Scientist: The target is a signal recognition particle sequence from Hyphomicrobiales: MNKLVMIGMTFLLLGANAQAQDFEMMQLAQNLGDVLASEEPCGLTYDQDAIAAFIADKVPADDMGFNSDLSTMTMGASYMFANMSGSQKTAHCAQTERVAKSYGFIQ

The starting antibody Fv is: VH: EVQLVESGGGVVQPGGSLRLSCAASGFPFEFFMMSWIRQAPGKGLEWVSGISFGRGIGYYRDSVKGRFTISRDNSRKTLYLQMNSLRAEDTAVYYCARQMQGLLFPELETYWGQGTTVTVSS VL: DIVMTQTPLSLPVTPGEPASISCRSNQDLTAEFFGVYLEWYLQKPGQSPRLLIYKVSYRASGVPDRFSGSGAGTDFTLRISRVEAEDVGVYYCMQRKKAPPTFGQGTKVDIK

This is the structural model for those sequences.
Amino acid sequence: MNKLVMIGMTFLLLGANAQAQDFEMMQLAQNLGDVLASEEPCGLTYDQDAIAAFIADKVPADDMGFNSDLSTMTMGASYMFANMSGSQKTAHCAQTERVAKSYGFIQ
Amino acid sequence: EVQLVESGGGVVQPGGSLRLSCAASGFPFEFFMMSWIRQAPGKGLEWVSGISFGRGIGYYRDSVKGRFTISRDNSRKTLYLQMNSLRAEDTAVYYCARQMQGLLFPELETYWGQGTTVTVSS
Amino acid sequence: DIVMTQTPLSLPVTPGEPASISCRSNQDLTAEFFGVYLEWYLQKPGQSPRLLIYKVSYRASGVPDRFSGSGAGTDFTLRISRVEAEDVGVYYCMQRKKAPPTFGQGTKVDIK
């Protein structure tokens, strides 16, 4: 009785944590990809060590898919940026600069 | 010009199977997370399953895990939901939805199809 | 799962008057770097849902400025400053901070 209950609780906790973590990492890859893709076209220059430190701090070491997800999202964001109007690009770059400063990628 | 068109709904007996499809157009499909969301008659909205961008990892609400399988074909811009071991509580309109791509691109907002109806009659 | 609770569930309104809908979660929805993944949707009679508000307070494309969102942490509000007849439908809040994404029960807004 007690051993079965403990095993059952362990499975539930592990399963829930794994799914929640995958979802959070996917959303991080989306948003970070947007910021990274916007560096060059917005005329920004990011601190490469700051980017590496951010990823090391936020992405678990056992998330083997994150770099592939980030590469896909960076590519998608570059594609979408290219399809913006000039006014949309201006507004997007202003927001990107604010976010990049918040993360310490620029001063 | 974003379009999401669901198909494959129908009437099945409990324990039966259906495969839903969602044909996407008007956006670069492979860069978006896609989801299935359902609404039982007279009830609220319930997220069922989602698939990440690219080749995609599927995730599911607990009540459909092991019975439903989400997949995507990026070359055909099509999202799928294979539904097995259907139950009466799976009766709903099923919507295909494109998730907002990041929070920095507001023009790429969440978009929903018109839905396809699944009825599991006992 | 994160539980989203809306109040009221039914909201009769008079055109021209303000309306508010409350949404509460049983967990803090604050994300460290990308804001709060809380959204509001409207499903008009016979239609698919559409996005109204994302990231708590940002209006989606084509949404009139009489709609506004506010809140933080676990408590969020959708406000309509002057209700119009076209605003009839069911309003849902939704979180997508953690899987599975979850909706509130819906608030049915009707003209009195």

How does it sit?

Colleague: Every structure and outcome here is computed, not measured. Numbering is sequential along each chain; binder residues carry VH or VL, and the rest are the target's. The site is mostly helical. VH CDR-H1 lies along T72 to M80, CDR-H2 reaches F23, M26 and M73, and CDR-H3 sits among D34, M80 and H92. VL CDR-L1 meets F54, K58 and Y103, while CDR-L3 touches F23 and Q27.

Scientist: VH M100, in CDR-H3, grazes Q30. Does VH M100Y make a better binder?

Colleague: Yes, it is predicted to. Tyrosine packs against Q30 and hydrogen-bonds to D34, so its hydroxyl probably supplies a polar partner that methionine cannot. This design becomes the parent.

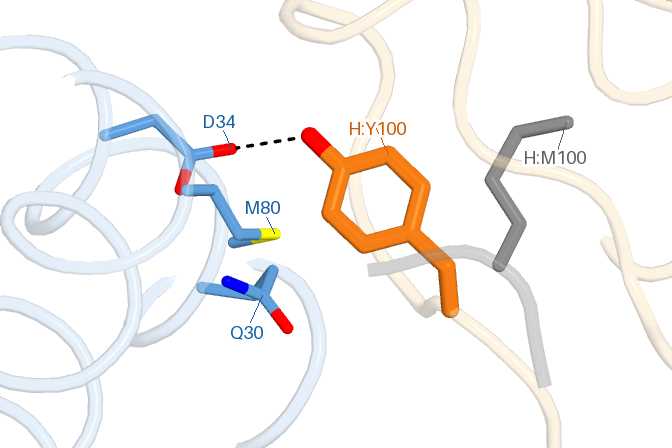
VH M100Y near Q30, D34 and M80, with the old side chain gray, the new one orange and target residues blue. Here and below, any dashes link polar atoms that lie close in one sampled model; some don't hold up in repeat predictions, and the text doesn't count them.

Scientist: VH F105, in the same loop, contacts D34, A77, M80, F81, M84 and H92. Does binding get worse or better with VH F105M?

Colleague: Most likely neither, as modelled. Methionine keeps all those contacts but F81, suggesting a flexible hydrophobic chain can serve. The parent stays, as it does after any tie.

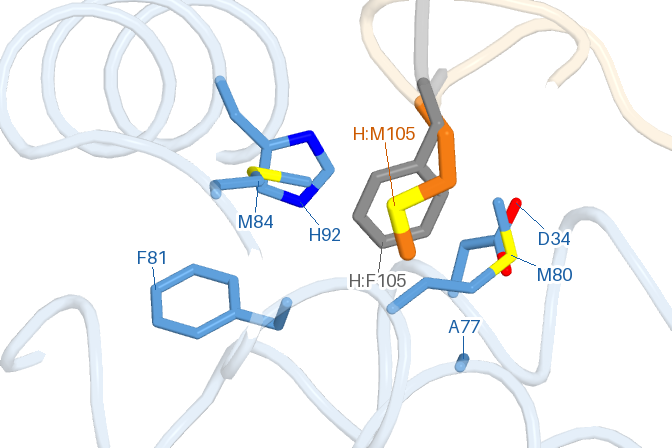
VH F105M among D34, A77, M80, F81, M84 and H92.

Scientist: VH Y100 meets Q30 and D34; VL F33, in CDR-L1, meets F54, K58, S102 and Y103. Indicate whether VH Y100R + VL F33Y raises, lowers or preserves binding.

Colleague: Preserves it, by prediction. Arginine contacts Q30 and M80 and forms a salt bridge with D34, plausibly replacing the hydrogen bond. VL Y33 trades F54 and K58 for V99. Their separate effects are unknown.

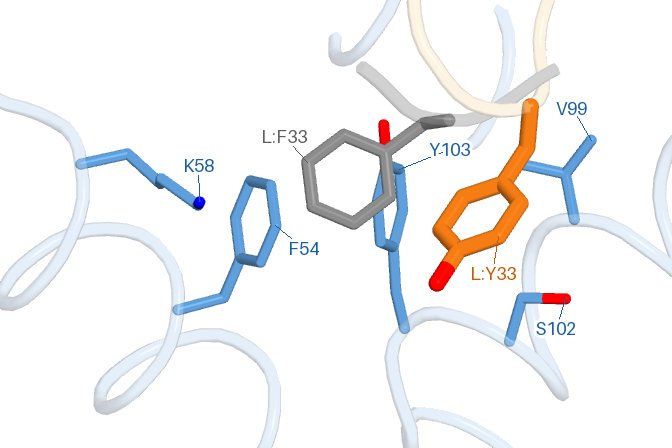
VL F33Y near F54, K58, V99, S102 and Y103.

Scientist: VH P28, in CDR-H1, rests on Y79. Does VH P28Q improve binding?

Colleague: No, predicted binding is about the same. Glutamine only brushes Y79, but VH F31 picks up that contact, perhaps compensating.

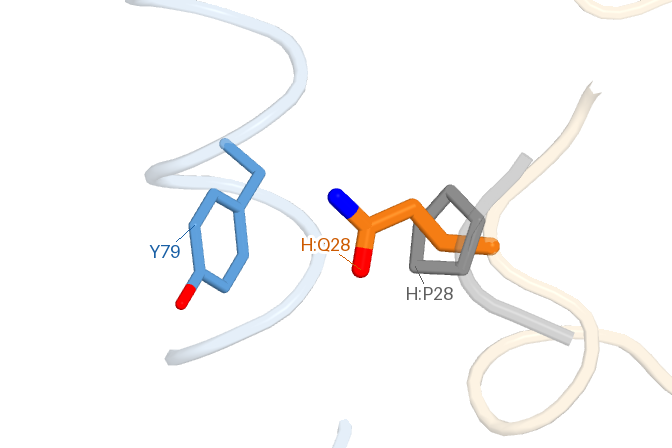
VH P28Q beside Y79.

Scientist: VH F53, in CDR-H2, contacts M26, D69 and M73; VL K97, in CDR-L3, skims F23 and Q27. Is binding worse or better with VH F53W + VL K97I?

Colleague: Neither is expected. Tryptophan adds A29, Q30 and T72 but leaves D69, and isoleucine's backbone bonds to Q27. Lost VL bonds to K58 and N31 may offset this.

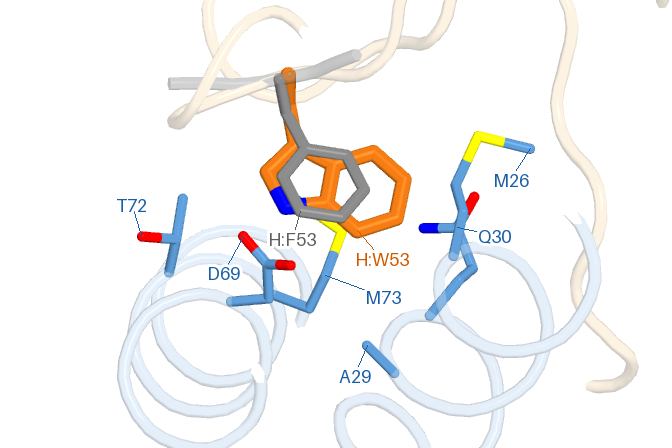
VH F53W among M26, A29, Q30, D69, T72 and M73.

Scientist: In CDR-H3, VH L104 contacts D34, V35, H92, Q95 and T96, while VH E107 hardly reaches M84 and Q88. What does VH L104T + VH E107F do to binding?

Colleague: It preserves modelled binding. Threonine touches Q95 and V99, with a backbone bond to H92; phenylalanine just grazes Q88. The contacts don't explain why reduced packing is tolerated.

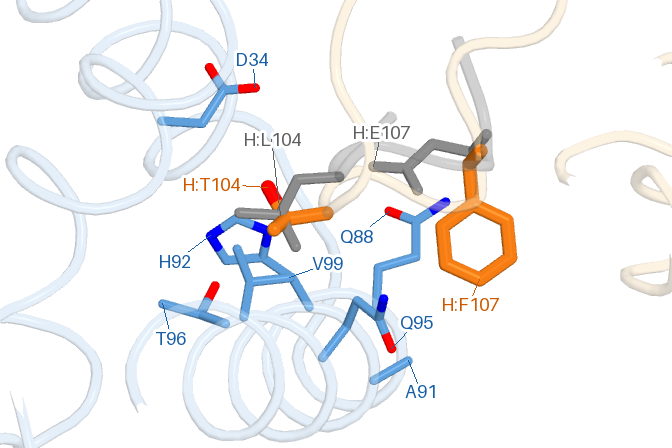
VH L104T + VH E107F near D34, Q88, H92, Q95, T96 and V99.

Scientist: VH I57, in CDR-H2, brushes D22. Does VH I57L make a better binder?

Colleague: No, the prediction is much the same. Leucine settles against D22, but a hydrocarbon probably gains little beside a carboxylate.

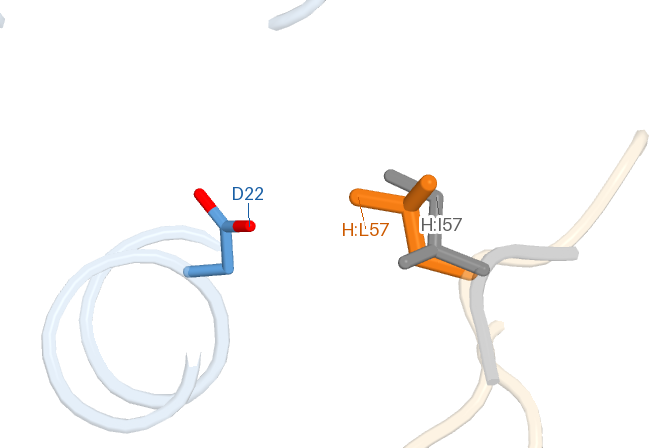
VH I57L beside D22.

Scientist: VL F33 lies against F54, K58, S102 and Y103. Can you tell me whether binding gets worse or better with VL F33L?

Colleague: Most likely neither, as computed. Leucine retains only Y103, and the VL E32 salt bridge to K58 goes, suggesting those lost contacts contribute little.

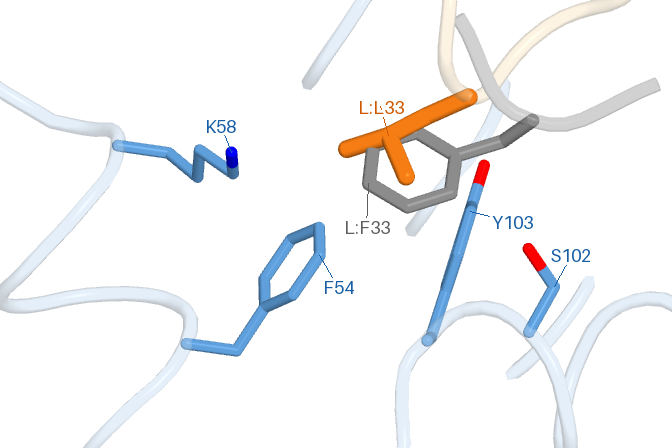
VL F33L near F54, K58, S102 and Y103.

Scientist: VH F105 occupies the patch around A77, M80, F81 and H92. Indicate whether VH F105Y raises, lowers or preserves binding.

Colleague: Preserves it, in the prediction. Tyrosine loses F81 but hydrogen-bonds to H92 and the A77 backbone, perhaps just repaying the cost of taking its hydroxyl out of water.

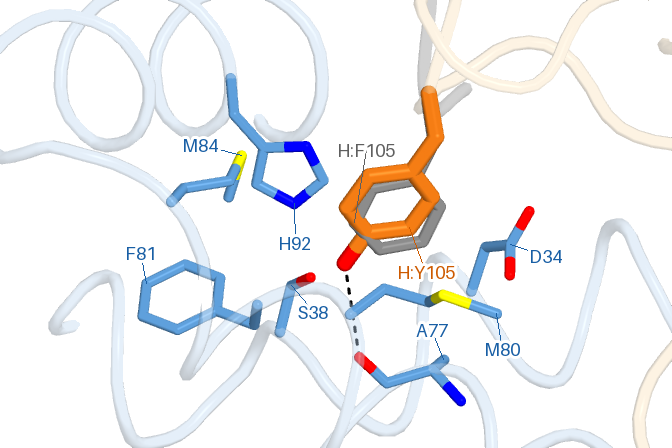
VH F105Y among D34, A77, M80, F81, M84 and H92.

Scientist: In this parent, VL F34 of CDR-L1 has no lasting target contact. Does VL F34G improve binding?

Colleague: No, little change is predicted. Glycine makes no stable contact either, so the ring seems dispensable here.

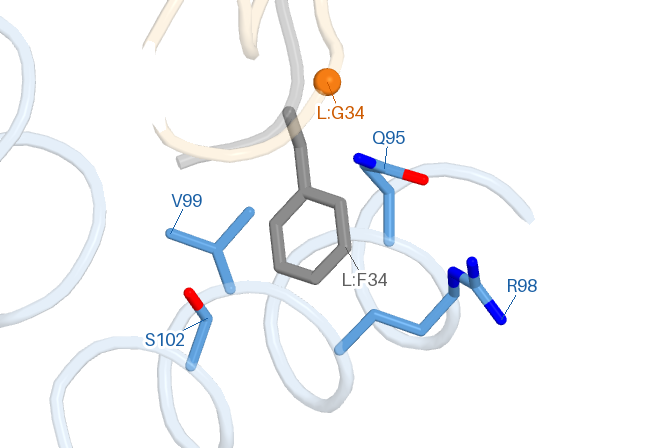
VL F34G with Q95, R98, V99 and S102.

Scientist: VL K97 only skims F23 and Q27. Does binding get worse or better with VL K97R?

Colleague: Better, by prediction. Arginine lies against E24 and forms a salt bridge with it, while its backbone bonds to Q27. Its longer reach and broad charged group may suit that acidic spot. This becomes the parent, keeping VH M100Y.

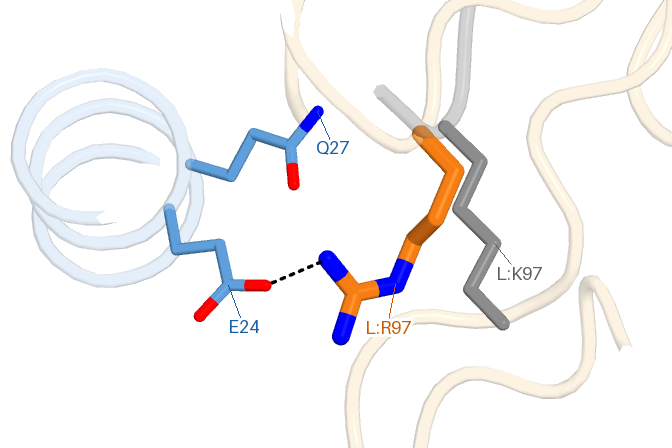
VL K97R beside E24 and Q27.

Scientist: VH F31, in CDR-H1, covers T72, M73, M75 and G76. Does VH F31Y raise, lower or preserve binding?

Colleague: It preserves computed binding. Tyrosine keeps all but M73 and adds no hydrogen bond, so the shared ring probably does the work.

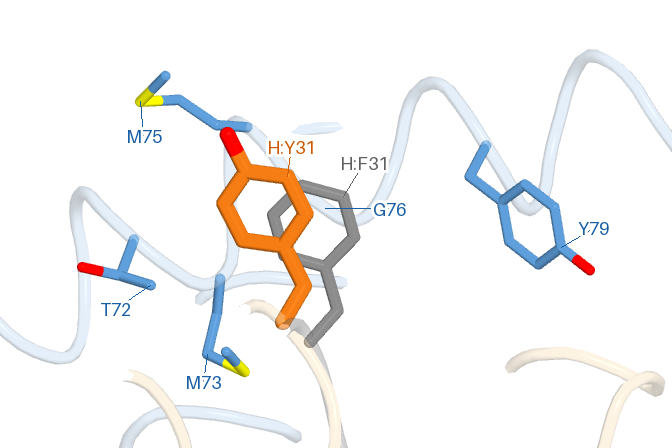
VH F31Y near T72, M73, M75, G76 and Y79.

Scientist: VL F33 still contacts F54, K58, S102 and Y103, now with a backbone bond to Y103. Does VL F33W make a better binder?

Colleague: No, it is expected to bind similarly. Tryptophan keeps K58 and Y103, including that bond, but loses F54 and S102. Extra bulk apparently buys nothing.

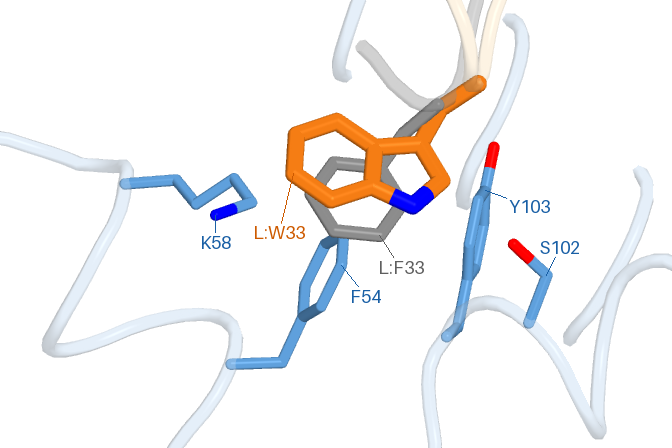
VL F33W near F54, K58, S102 and Y103.

Scientist: VH Y59, in CDR-H2, contacts Q19, D22, F23 and M26 and hydrogen-bonds to the D22 backbone. In CDR-L3, the VL R96 backbone bonds to Q27. Is binding worse or better with VH Y59F + VL R96T?

Colleague: Better, as modelled. Phenylalanine keeps the packing without the hydrogen bond, and threonine keeps the Q27 bond. VL F34 gains Y103, while VL F33 loses its backbone bond and VL R97 loses E24. These contacts don't readily explain the gain, and neither substitution can be credited alone. Both pass into the new parent.

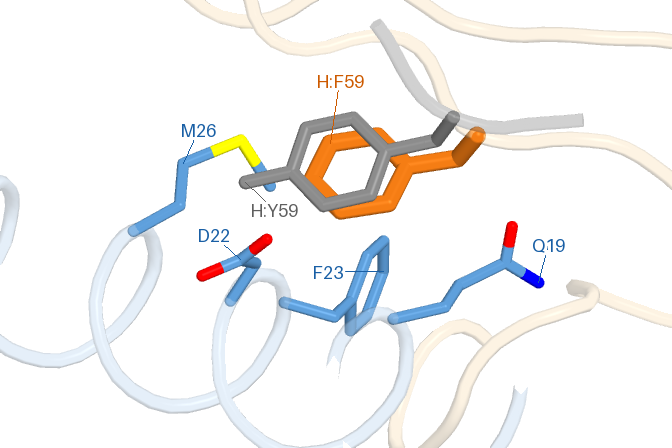
VH Y59F among Q19, D22, F23 and M26.

Scientist: VL A31, in CDR-L1, makes no persistent target contact. Indicate whether VL A31N raises, lowers or preserves binding.

Colleague: Preserves it, by prediction. Asparagine doesn't engage the target either. The VL R97 salt bridge to E24 returns without evident benefit.

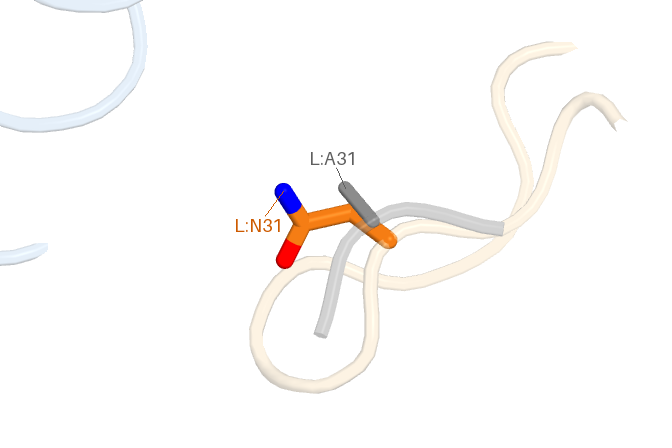
VL A31N, with no target residue close enough to draw.

Scientist: VL A99, in CDR-L3, touches F23. Does VL A99V improve binding?

Colleague: No, computed binding stays level. Valine adds Q19 and A20, contacts perhaps too peripheral to matter.

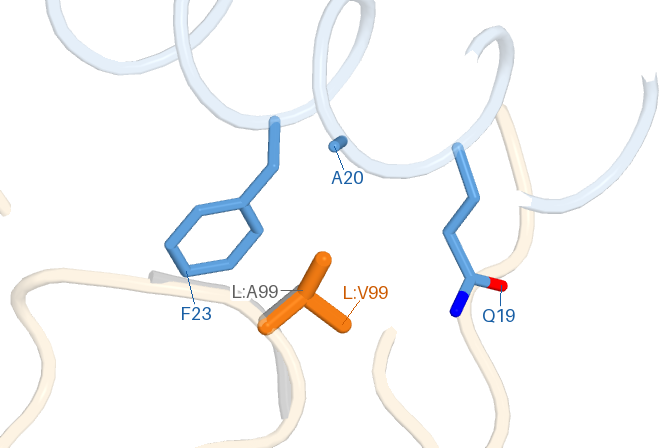
VL A99V near Q19, A20 and F23.

Scientist: VH Q101, in CDR-H3, contacts M26, Q27 and Q30, with a backbone bond to N31. Does binding get worse or better with VH Q101F?

Colleague: Most likely neither, in the prediction. Phenylalanine keeps those, adding F23 and a backbone bond to Q30. The partly polar surroundings may limit what a ring gains.

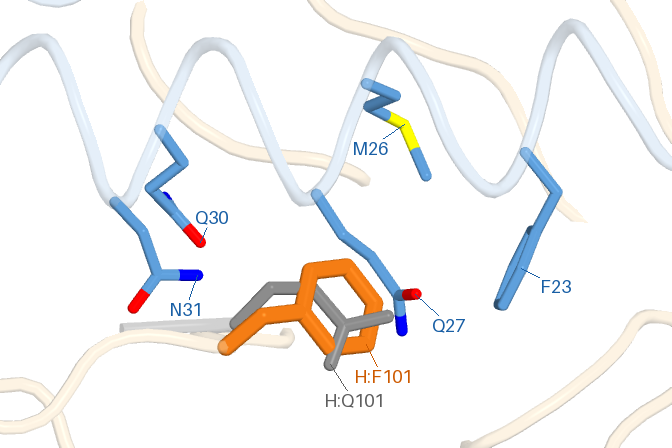
VH Q101F among F23, M26, Q27, Q30 and N31.

Scientist: Which design is best overall?

Colleague: VH Y59F + VH M100Y + VL R96T + VL K97R, predicted to bind far better than the start, with a confidently modelled interface: VH: EVQLVESGGGVVQPGGSLRLSCAASGFPFEFFMMSWIRQAPGKGLEWVSGISFGRGIGFYRDSVKGRFTISRDNSRKTLYLQMNSLRAEDTAVYYCARQYQGLLFPELETYWGQGTTVTVSS VL: DIVMTQTPLSLPVTPGEPASISCRSNQDLTAEFFGVYLEWYLQKPGQSPRLLIYKVSYRASGVPDRFSGSGAGTDFTLRISRVEAEDVGVYYCMQTRKAPPTFGQGTKVDIK

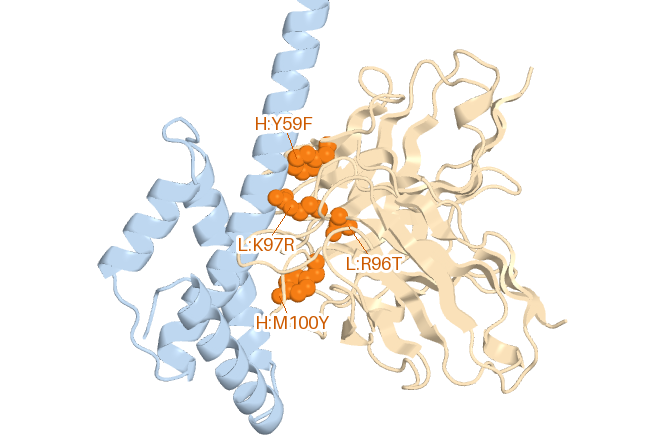
The final complex, with the target pale blue, the binder pale orange and the substituted side chains as orange spheres.

Scientist: What does this target want from a binder?

Colleague: The predictions favor hydrophobic packing with well-placed polar bonds. VH F53 and VH F59 cover the M26 region, VH F31 lies along T72 to G76, and VH L104 and VH F105 sit around D34 and H92, with methionine or tyrosine also tolerated at VH 105.

At VH 100, they favor a hydrogen-bond donor that reaches D34: tyrosine, or possibly arginine. Arginine is preferred to lysine at VL 97, although its E24 salt bridge appears optional. VH F59 and VL T96 are favored as a pair.

No design here is predicted to bind clearly worse than its parent, so no side chain is ruled out. What to avoid is adding bulk or contacts for their own sake: VL 33 accepts leucine through tryptophan, and extra packing at VH 57, VH 101 or VL 99 brings no predicted gain.